# Designing a Minibinder for a DUF1540 Protein

The target is a DUF1540 domain-containing protein from Lachnospiraceae.

Target sequence: MATLSCDAKNCMHNDAPYCCISHICVGGTKAMTEAETCCDNFKEKGSMAMNSACGQSRPNPMVDIECKACHCVYNENYHCRAEAVNICGPSASVCDETRCATFQAK

Starting binder: GISEEEFLKDMLENKEKYKKEKEKVKKEYESGEGSLALVLRLASLVFAFAFFKELEKGKNPERAENYLSQAYRFYESAERYAQ

Here is the predicted structure of the unmutated complex.
């Protein structure tokens, strides 16, 4: 479990700084920089479905993080062992426009 | 509540106080007695020390600023759920 913050305001799971889902996967199997990582769970809010995906959940900053970015110093057997994880994507409209700002190459 | 700037000033002037608080809150969380306010306070403190670590490196001011912003947002949230 890590303490997660996320500013991807266009994600249907986002209630900044919270993520409303308790498990995410960070992509970027070959990432050597944070820009090459992404949040695989990003899903843009629908324009016609303005429901908050977070409307029934209470805030919970503790999230289970799987990570495909095996070159990250915090990656241990595809799990993130960092204590603090920041996902950035304030203007993101697709998952590739998000990134793990905590990423550090080995 | 206080502003983010006041929050930063307090952190910089009282780092040892924040370190002791993080240790206390983490132990309470691990004991399973955690309220939502406690969990949010722990999250604030985790990002506060991520900020201090990044500031000490001095190489990525954007990352440091992001950590400070998150520490403050969790601080605000913890205050709301403590009342």
């Amino acid at each position: 479990m890590a303490t997660l913050s996320c500013d991807a305001k266009n994600c249907m799971h986002n209630d900044a700084p919270y993520c409303c889902i308790s498990h995410i996967c960070v992509g970027g199997t070959k990432a050597m920089t944070e820009a090459e990582t992404c949040c695989d769970n990003f899903k843009e809010k629908g324009s016609m479905a303005m429901n908050s995906a977070c409307g029934q959940s209470r805030p919970n900053p503790m999230v289970d993080i799987e990570c495909k970015a095996c070159h990250c110093v915090y990656n241990e057997n595809y799990h993130c062992r960092a204590e603090a994880v920041n996902i950035c994507g304030p203007s993101a409209s697709v998952c590739d426009e998000t990134r793990c700002a905590t990423f550090q190459a080995k | 509540g206080i502003s983010e700037e006041e929050f930063l000033k307090d952190m910089l002037e009282n780092k040892e106080k924040y370190k002791k608080e993080k240790e206390k809150v983490k132990k309470e969380y691990e004991s399973g007695e955690g309220s939502l306010a406690l969990v949010l306070r722990l999250a604030s403190l985790v990002f506060a020390f991520a900020f201090f670590k990044e500031l000490e490196k001095g190489k990525n001011p954007e990352r440091a600023e992001n950590y400070l912003s998150q520490a403050y947002r969790f601080y605000e949230s913890a205050e709301r759920y403590a009342q």

Every structure and binding outcome here is computed, not measured.

## The target's strands and nearby loops

How would you describe the predicted impact of F47->H on binding? Negative. The binder's F47, on helix 2, lies across target strand residues T3, L4, S5, A84 and V85. Histidine hydrogen-bonds to T3 and S5 but lets go of L4 and V85, suggesting that polar bonds cannot replace broad, nonpolar coverage here.

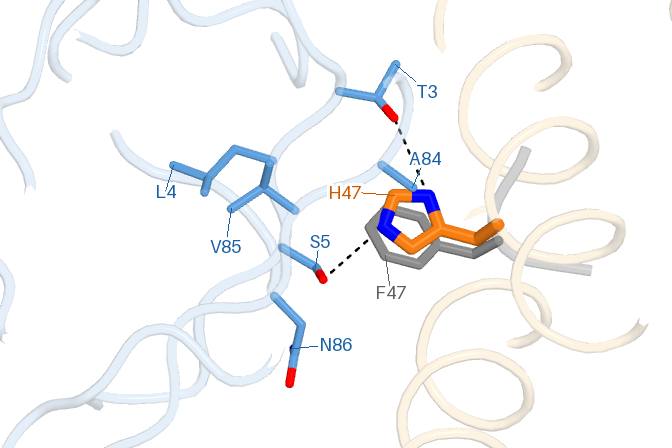
F47->H beside target T3, L4, S5, A84 and V85, with the old side chain gray, the new one orange and target residues blue. Dashes in these pictures mark polar contacts in a single prediction; the text counts only contacts that most of the models share.

Does Y81->E improve predicted binding? No, it is neither better nor worse. Near the end of binder helix 3, tyrosine's packing against target P59 gives way to a salt bridge with target R58, apparently an even trade.

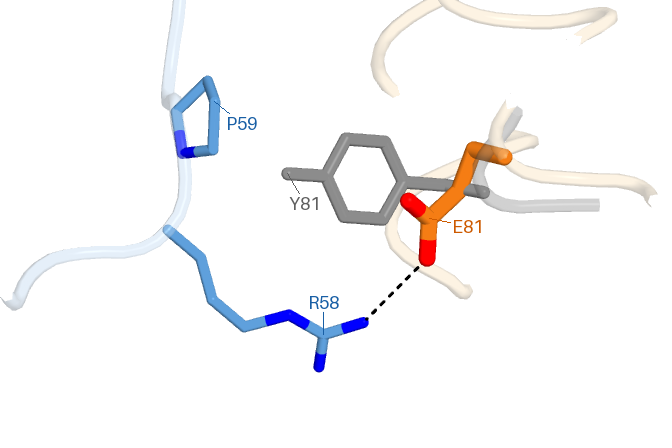
Y81->E near target R58 and P59.

Is binding enhanced by R73->Y? No, it is predicted to be essentially unaltered. Both side chains reach from helix 3 to rest on the target's P17, a contact that needs no charge.

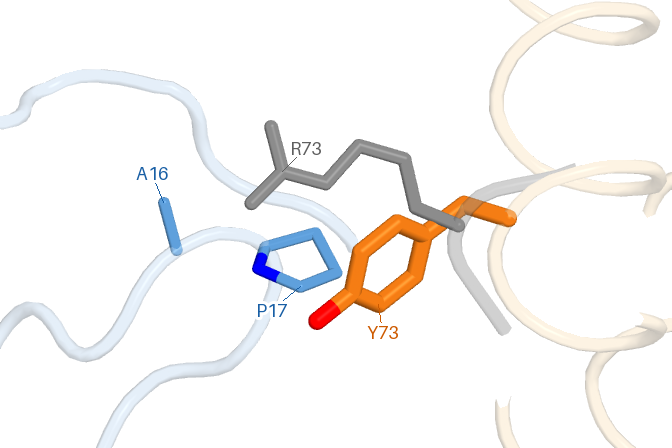
R73->Y near target A16 and P17.

Does A50->V outperform the current lead, still the starting design? No, the two are predicted to be on par. Valine turns a glancing touch from helix 2 into real packing against target A84. Elsewhere, the binder's K26, L36 and V39 lose contacts with target E83, R58 and M62, respectively, perhaps cancelling the gain.

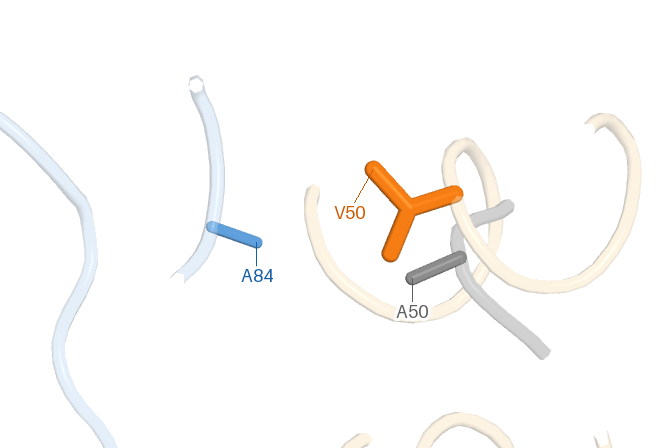
A50->V beside target A84.

What does F74->T do to predicted affinity? It lowers it. The binder's F74, on helix 3, spans target S5, P17, Y18 and P61, while the much smaller threonine offers only a hydrogen bond to Y18. Binder R63 and Y67 also lose hydrogen bonds to target F103 and T102, so the ring may help seat the whole helix.

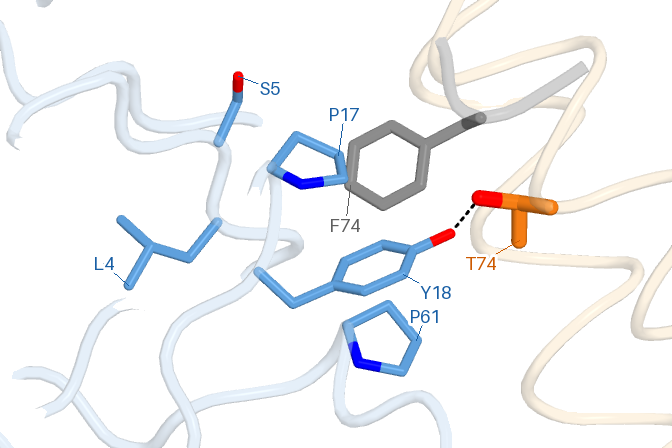
F74->T among target S5, P17, Y18 and P61.

Would you keep R73->N or drop it? Either way, predicted binding doesn't shift. The shorter asparagine no longer reaches target P17, and binder L40 slips off target P61. Neither contact seems essential, and the starting design remains the current lead.

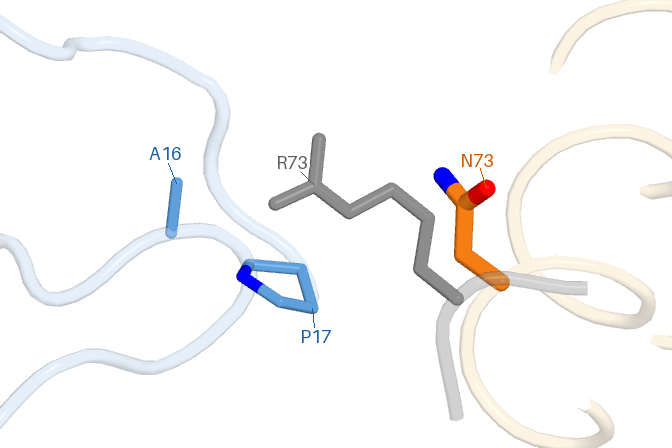
R73->N near target A16 and P17.

## The two ends of the interface

What is the predicted impact of F47->G/E62->M/R63->D? Strongly negative, with no reliable bound arrangement emerging. Glycine removes the ring that covers the target's strands. On helix 3, binder E62 has no stable partner, but R63 forms a salt bridge with target E34 and hydrogen-bonds to the backbone of target A101 and F103. An aspartate there would probably repel E34, though the three effects cannot be separated.

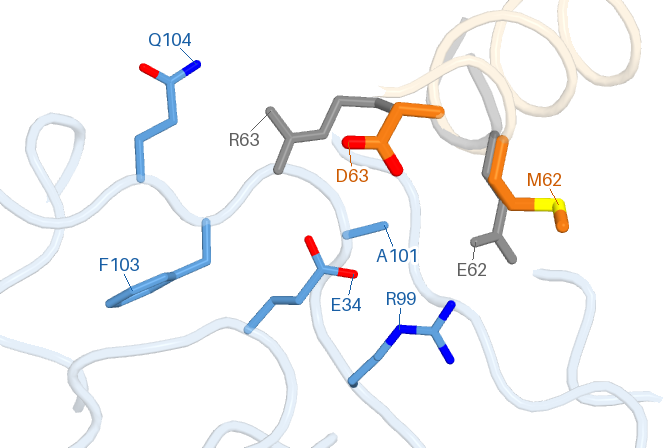
E62->M and R63->D, laid onto the earlier design's pose, near target E34, A101 and F103.

Is E62->D an improvement? No, predicted binding stays about level. Neither acid holds a lasting contact with the target. Binder L36 and V39 lose their packing on target R58 and M62, at no evident cost.

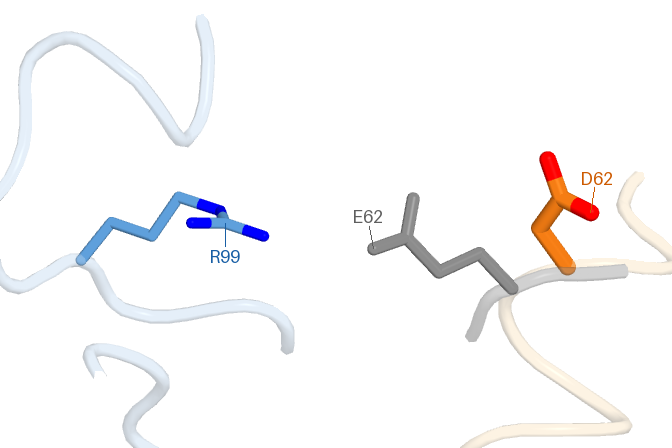
E62->D near target R99.

Does L36->Q enhance binding? Yes, according to the prediction. At the start of helix 2, glutamine preserves leucine's packing against target R58 and P59 and adds a hydrogen bond to the P59 backbone. An amide plausibly suits a loop with an available backbone group, even though binder V39 loses touch with target M62. This variant becomes the current lead.

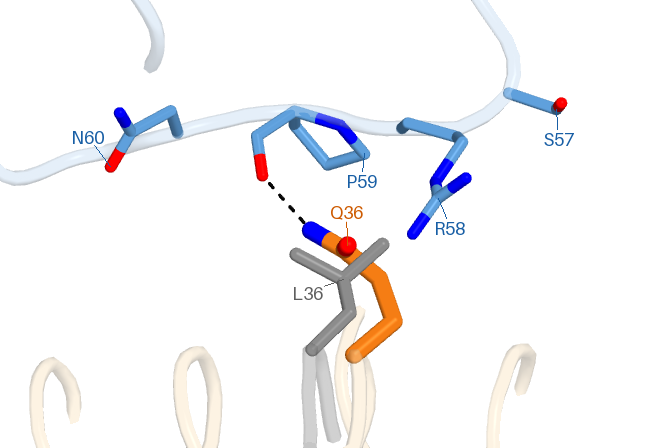
L36->Q beside target R58 and P59.

## The middle of the binding face

Is it fair to say F47->L/E54->D/R63->Q outperforms the current lead? No, it is predicted to underperform badly. Leucine retains only target T3 and S5 from the ring's footprint, and shortening E54 on helix 2 removes a faint contact with target Q104. Glutamine at binder position 63 still hydrogen-bonds to target E34 and A101, but gives up the salt bridge and the contacts with F103 and Q104. Binder Q70 also loses its hydrogen bond to target S5. This variant alone cannot tell us which mutation matters most.

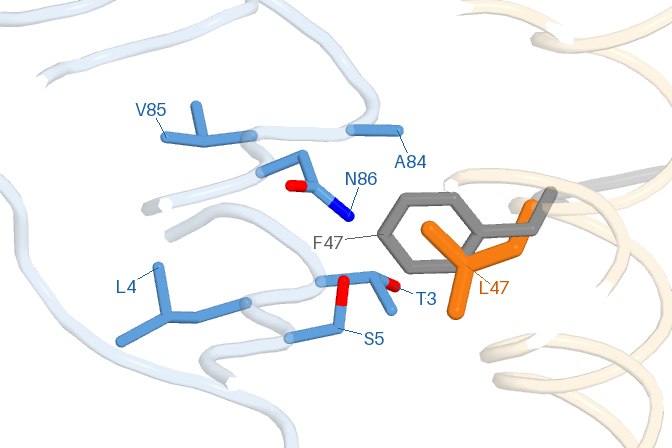
F47->L, from the triple variant, beside target T3, L4, S5, A84 and V85.

What happens to predicted affinity with F74->L? It falls sharply. Leucine touches target P17 but abandons S5, Y18 and P61. With the threonine result, this suggests that the site needs the breadth of a ring, and that being hydrophobic is not enough.

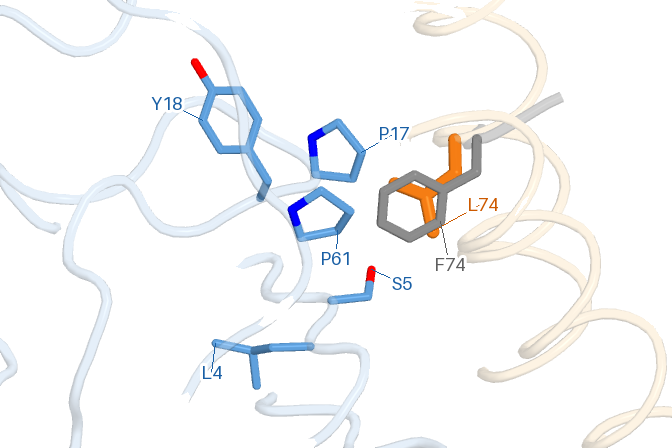
F74->L among target S5, P17, Y18 and P61.

Should Y67->K be kept or dropped? Drop it, because predicted binding suffers. On helix 3, tyrosine's hydrogen bond to target T102 is exchanged for lysine's to target N86. The swap alone doesn't explain the loss, though a flexible lysine may cost more to hold in place.

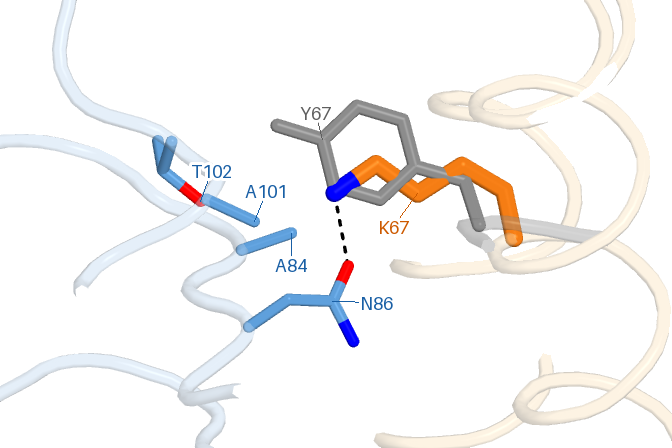
Y67->K near target N86 and T102.

How does F47->L by itself affect predicted binding? Very negatively. Leucine now packs only against target T3, and binder Q70 again loses its hydrogen bond to target S5. This mutation could therefore account for the earlier triple variant's decline on its own. Like histidine, leucine seems unable to cover enough of the strands.

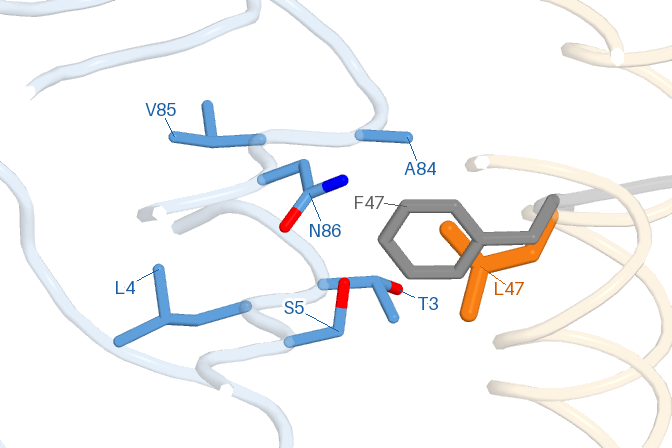
F47->L beside target T3, L4, S5, A84 and V85.

## Around the target's M62, E83 and Y18

Does L42->Y improve on the current lead? Yes, predicted binding is better. From helix 2, tyrosine still packs against target M62, while its hydroxyl can also hydrogen-bond to target E83. On helix 3, binder N66 gains a hydrogen bond to target N86, and Q70 and R73 engage target D7, so the benefit may be spread across the interface. Y42 joins Q36 in the current lead.

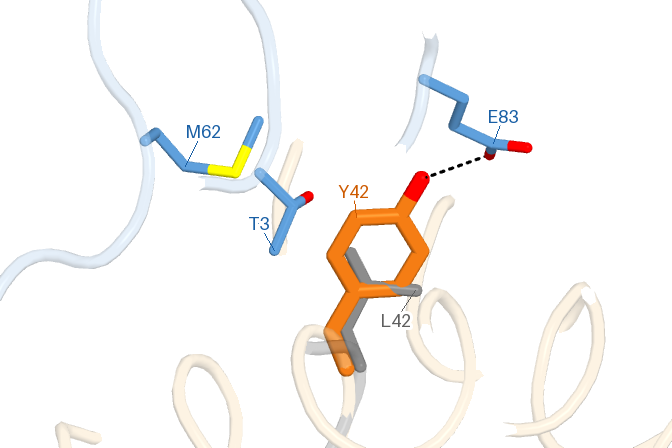
L42->Y beside target M62 and E83.

Is binding enhanced by Y81->E on this newer background? No, the prediction is that it is diminished. Packing against target P59 disappears as before, but this time no salt bridge with R58 replaces it. Binder Q70 and R73 also release target D7, and S77 releases target Y18. The earlier tolerance probably depended on that compensating bridge.

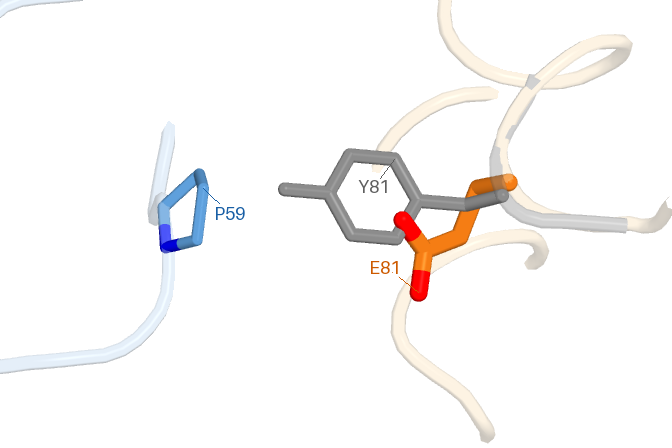
Y81->E near target P59.

Does S31->A/V46->T/S77->D outperform the current lead? It does, in the prediction. Position 31, on helix 1, makes no lasting target contact with either residue. On helix 2, threonine gives up valine's packing on target E83 and A84, but stays against T3 and hydrogen-bonds to it. On helix 3, aspartate preserves serine's hydrogen bond to target Y18, and its charge could make it a better acceptor.

Elsewhere, binder K26, Q36 and A43 gain contacts with target E83, R58 and T3, respectively, while Y42, N66 and Q70 lose their recently acquired hydrogen bonds. No single mutation can take the credit, and all three enter the current lead.

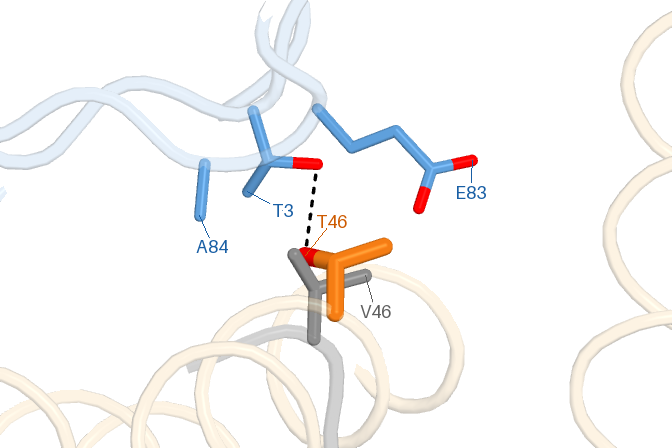
V46->T, from the triple variant, beside target T3, E83 and A84.

## The rim of the interface

What does R73->P do to predicted affinity? It reduces it. Proline still touches target P17 but loses the hydrogen bond that arginine now makes to the target's A16 backbone. Since tyrosine and asparagine were tolerated here earlier, the likelier problem is proline's tendency to distort a helix, right beside the binder's F74.

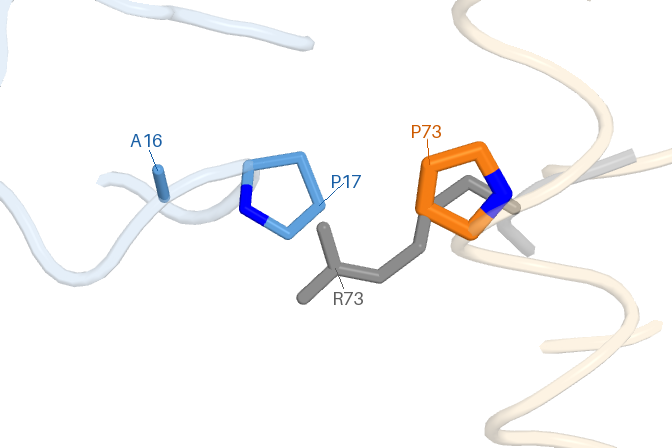
R73->P near target A16 and P17.

Would you keep or drop E76->R? It makes little difference to predicted binding. Neither residue at this helix 3 position settles against the target, which probably explains why reversing the charge is harmless. The current lead keeps E76.

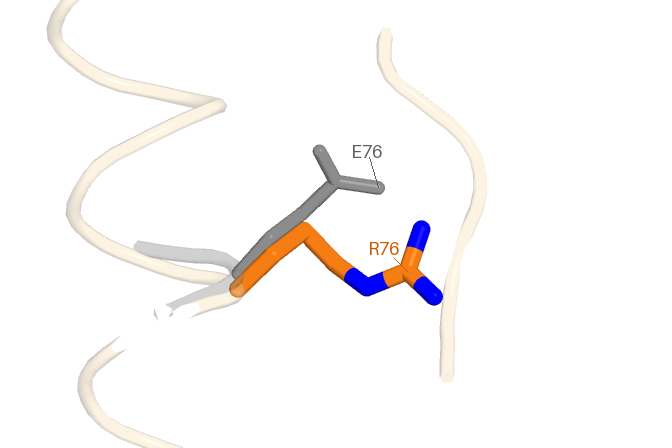
E76->R, with no target residue close enough to be drawn.

How would you describe the impact of K26->H? Negligible, most likely, going by the prediction. Histidine loses the salt bridge from binder helix 1 to target E83 and forms nothing stable in its place. The bridge appears dispensable, but with no gain on offer, K26 stays.

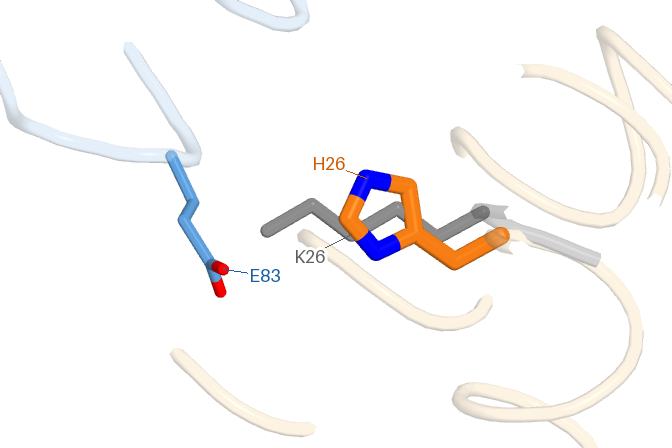
K26->H near target E83.

## What this target wants

The best design overall carries S31->A/L36->Q/L42->Y/V46->T/S77->D. It is predicted to bind far better than the starting design, and its interface is modelled with confidence.

Final binder: GISEEEFLKDMLENKEKYKKEKEKVKKEYEAGEGSQALVLRYASLTFAFAFFKELEKGKNPERAENYLSQAYRFYEDAERYAQ

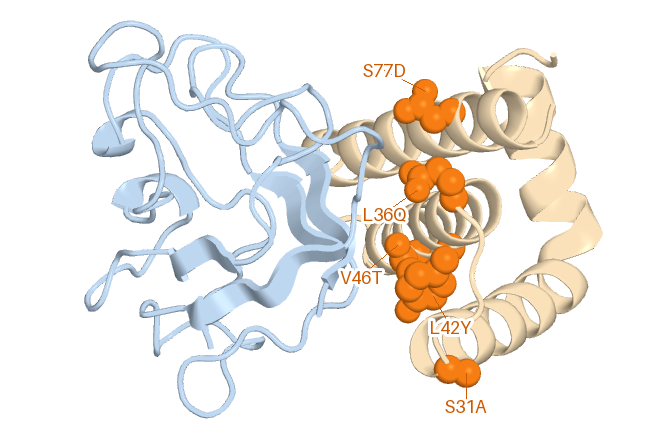
The final complex, with the target pale blue, the binder pale orange and side chains that differ from the start as orange spheres.

Above all, the predictions favor two phenylalanines on the binder: F47 across the target's strands, and F74 against target S5, P17, Y18 and P61. Every smaller or more polar replacement tried is predicted to weaken binding. They also favor keeping the binder's Y67 by target T102 and Y81 on target P59. Binder R63 looks well matched to target E34 and the nearby backbone, although it is never mutated alone.

Around these anchors, the predictions favor side chains that combine packing with a polar group: binder Q36 at the target's P59 backbone and Y42 against target M62, though the latter's hydrogen bond to E83 does not persist. Binder T46 and D77 suit target T3 and Y18, but their support comes only as a package with A31.

Binder positions 26, 50, 62 and 76 tolerate the single mutations tried, and position 73 accepts tyrosine or asparagine. The predictions argue against putting proline there, shrinking either phenylalanine, or trading broad aromatic packing for an isolated hydrogen bond.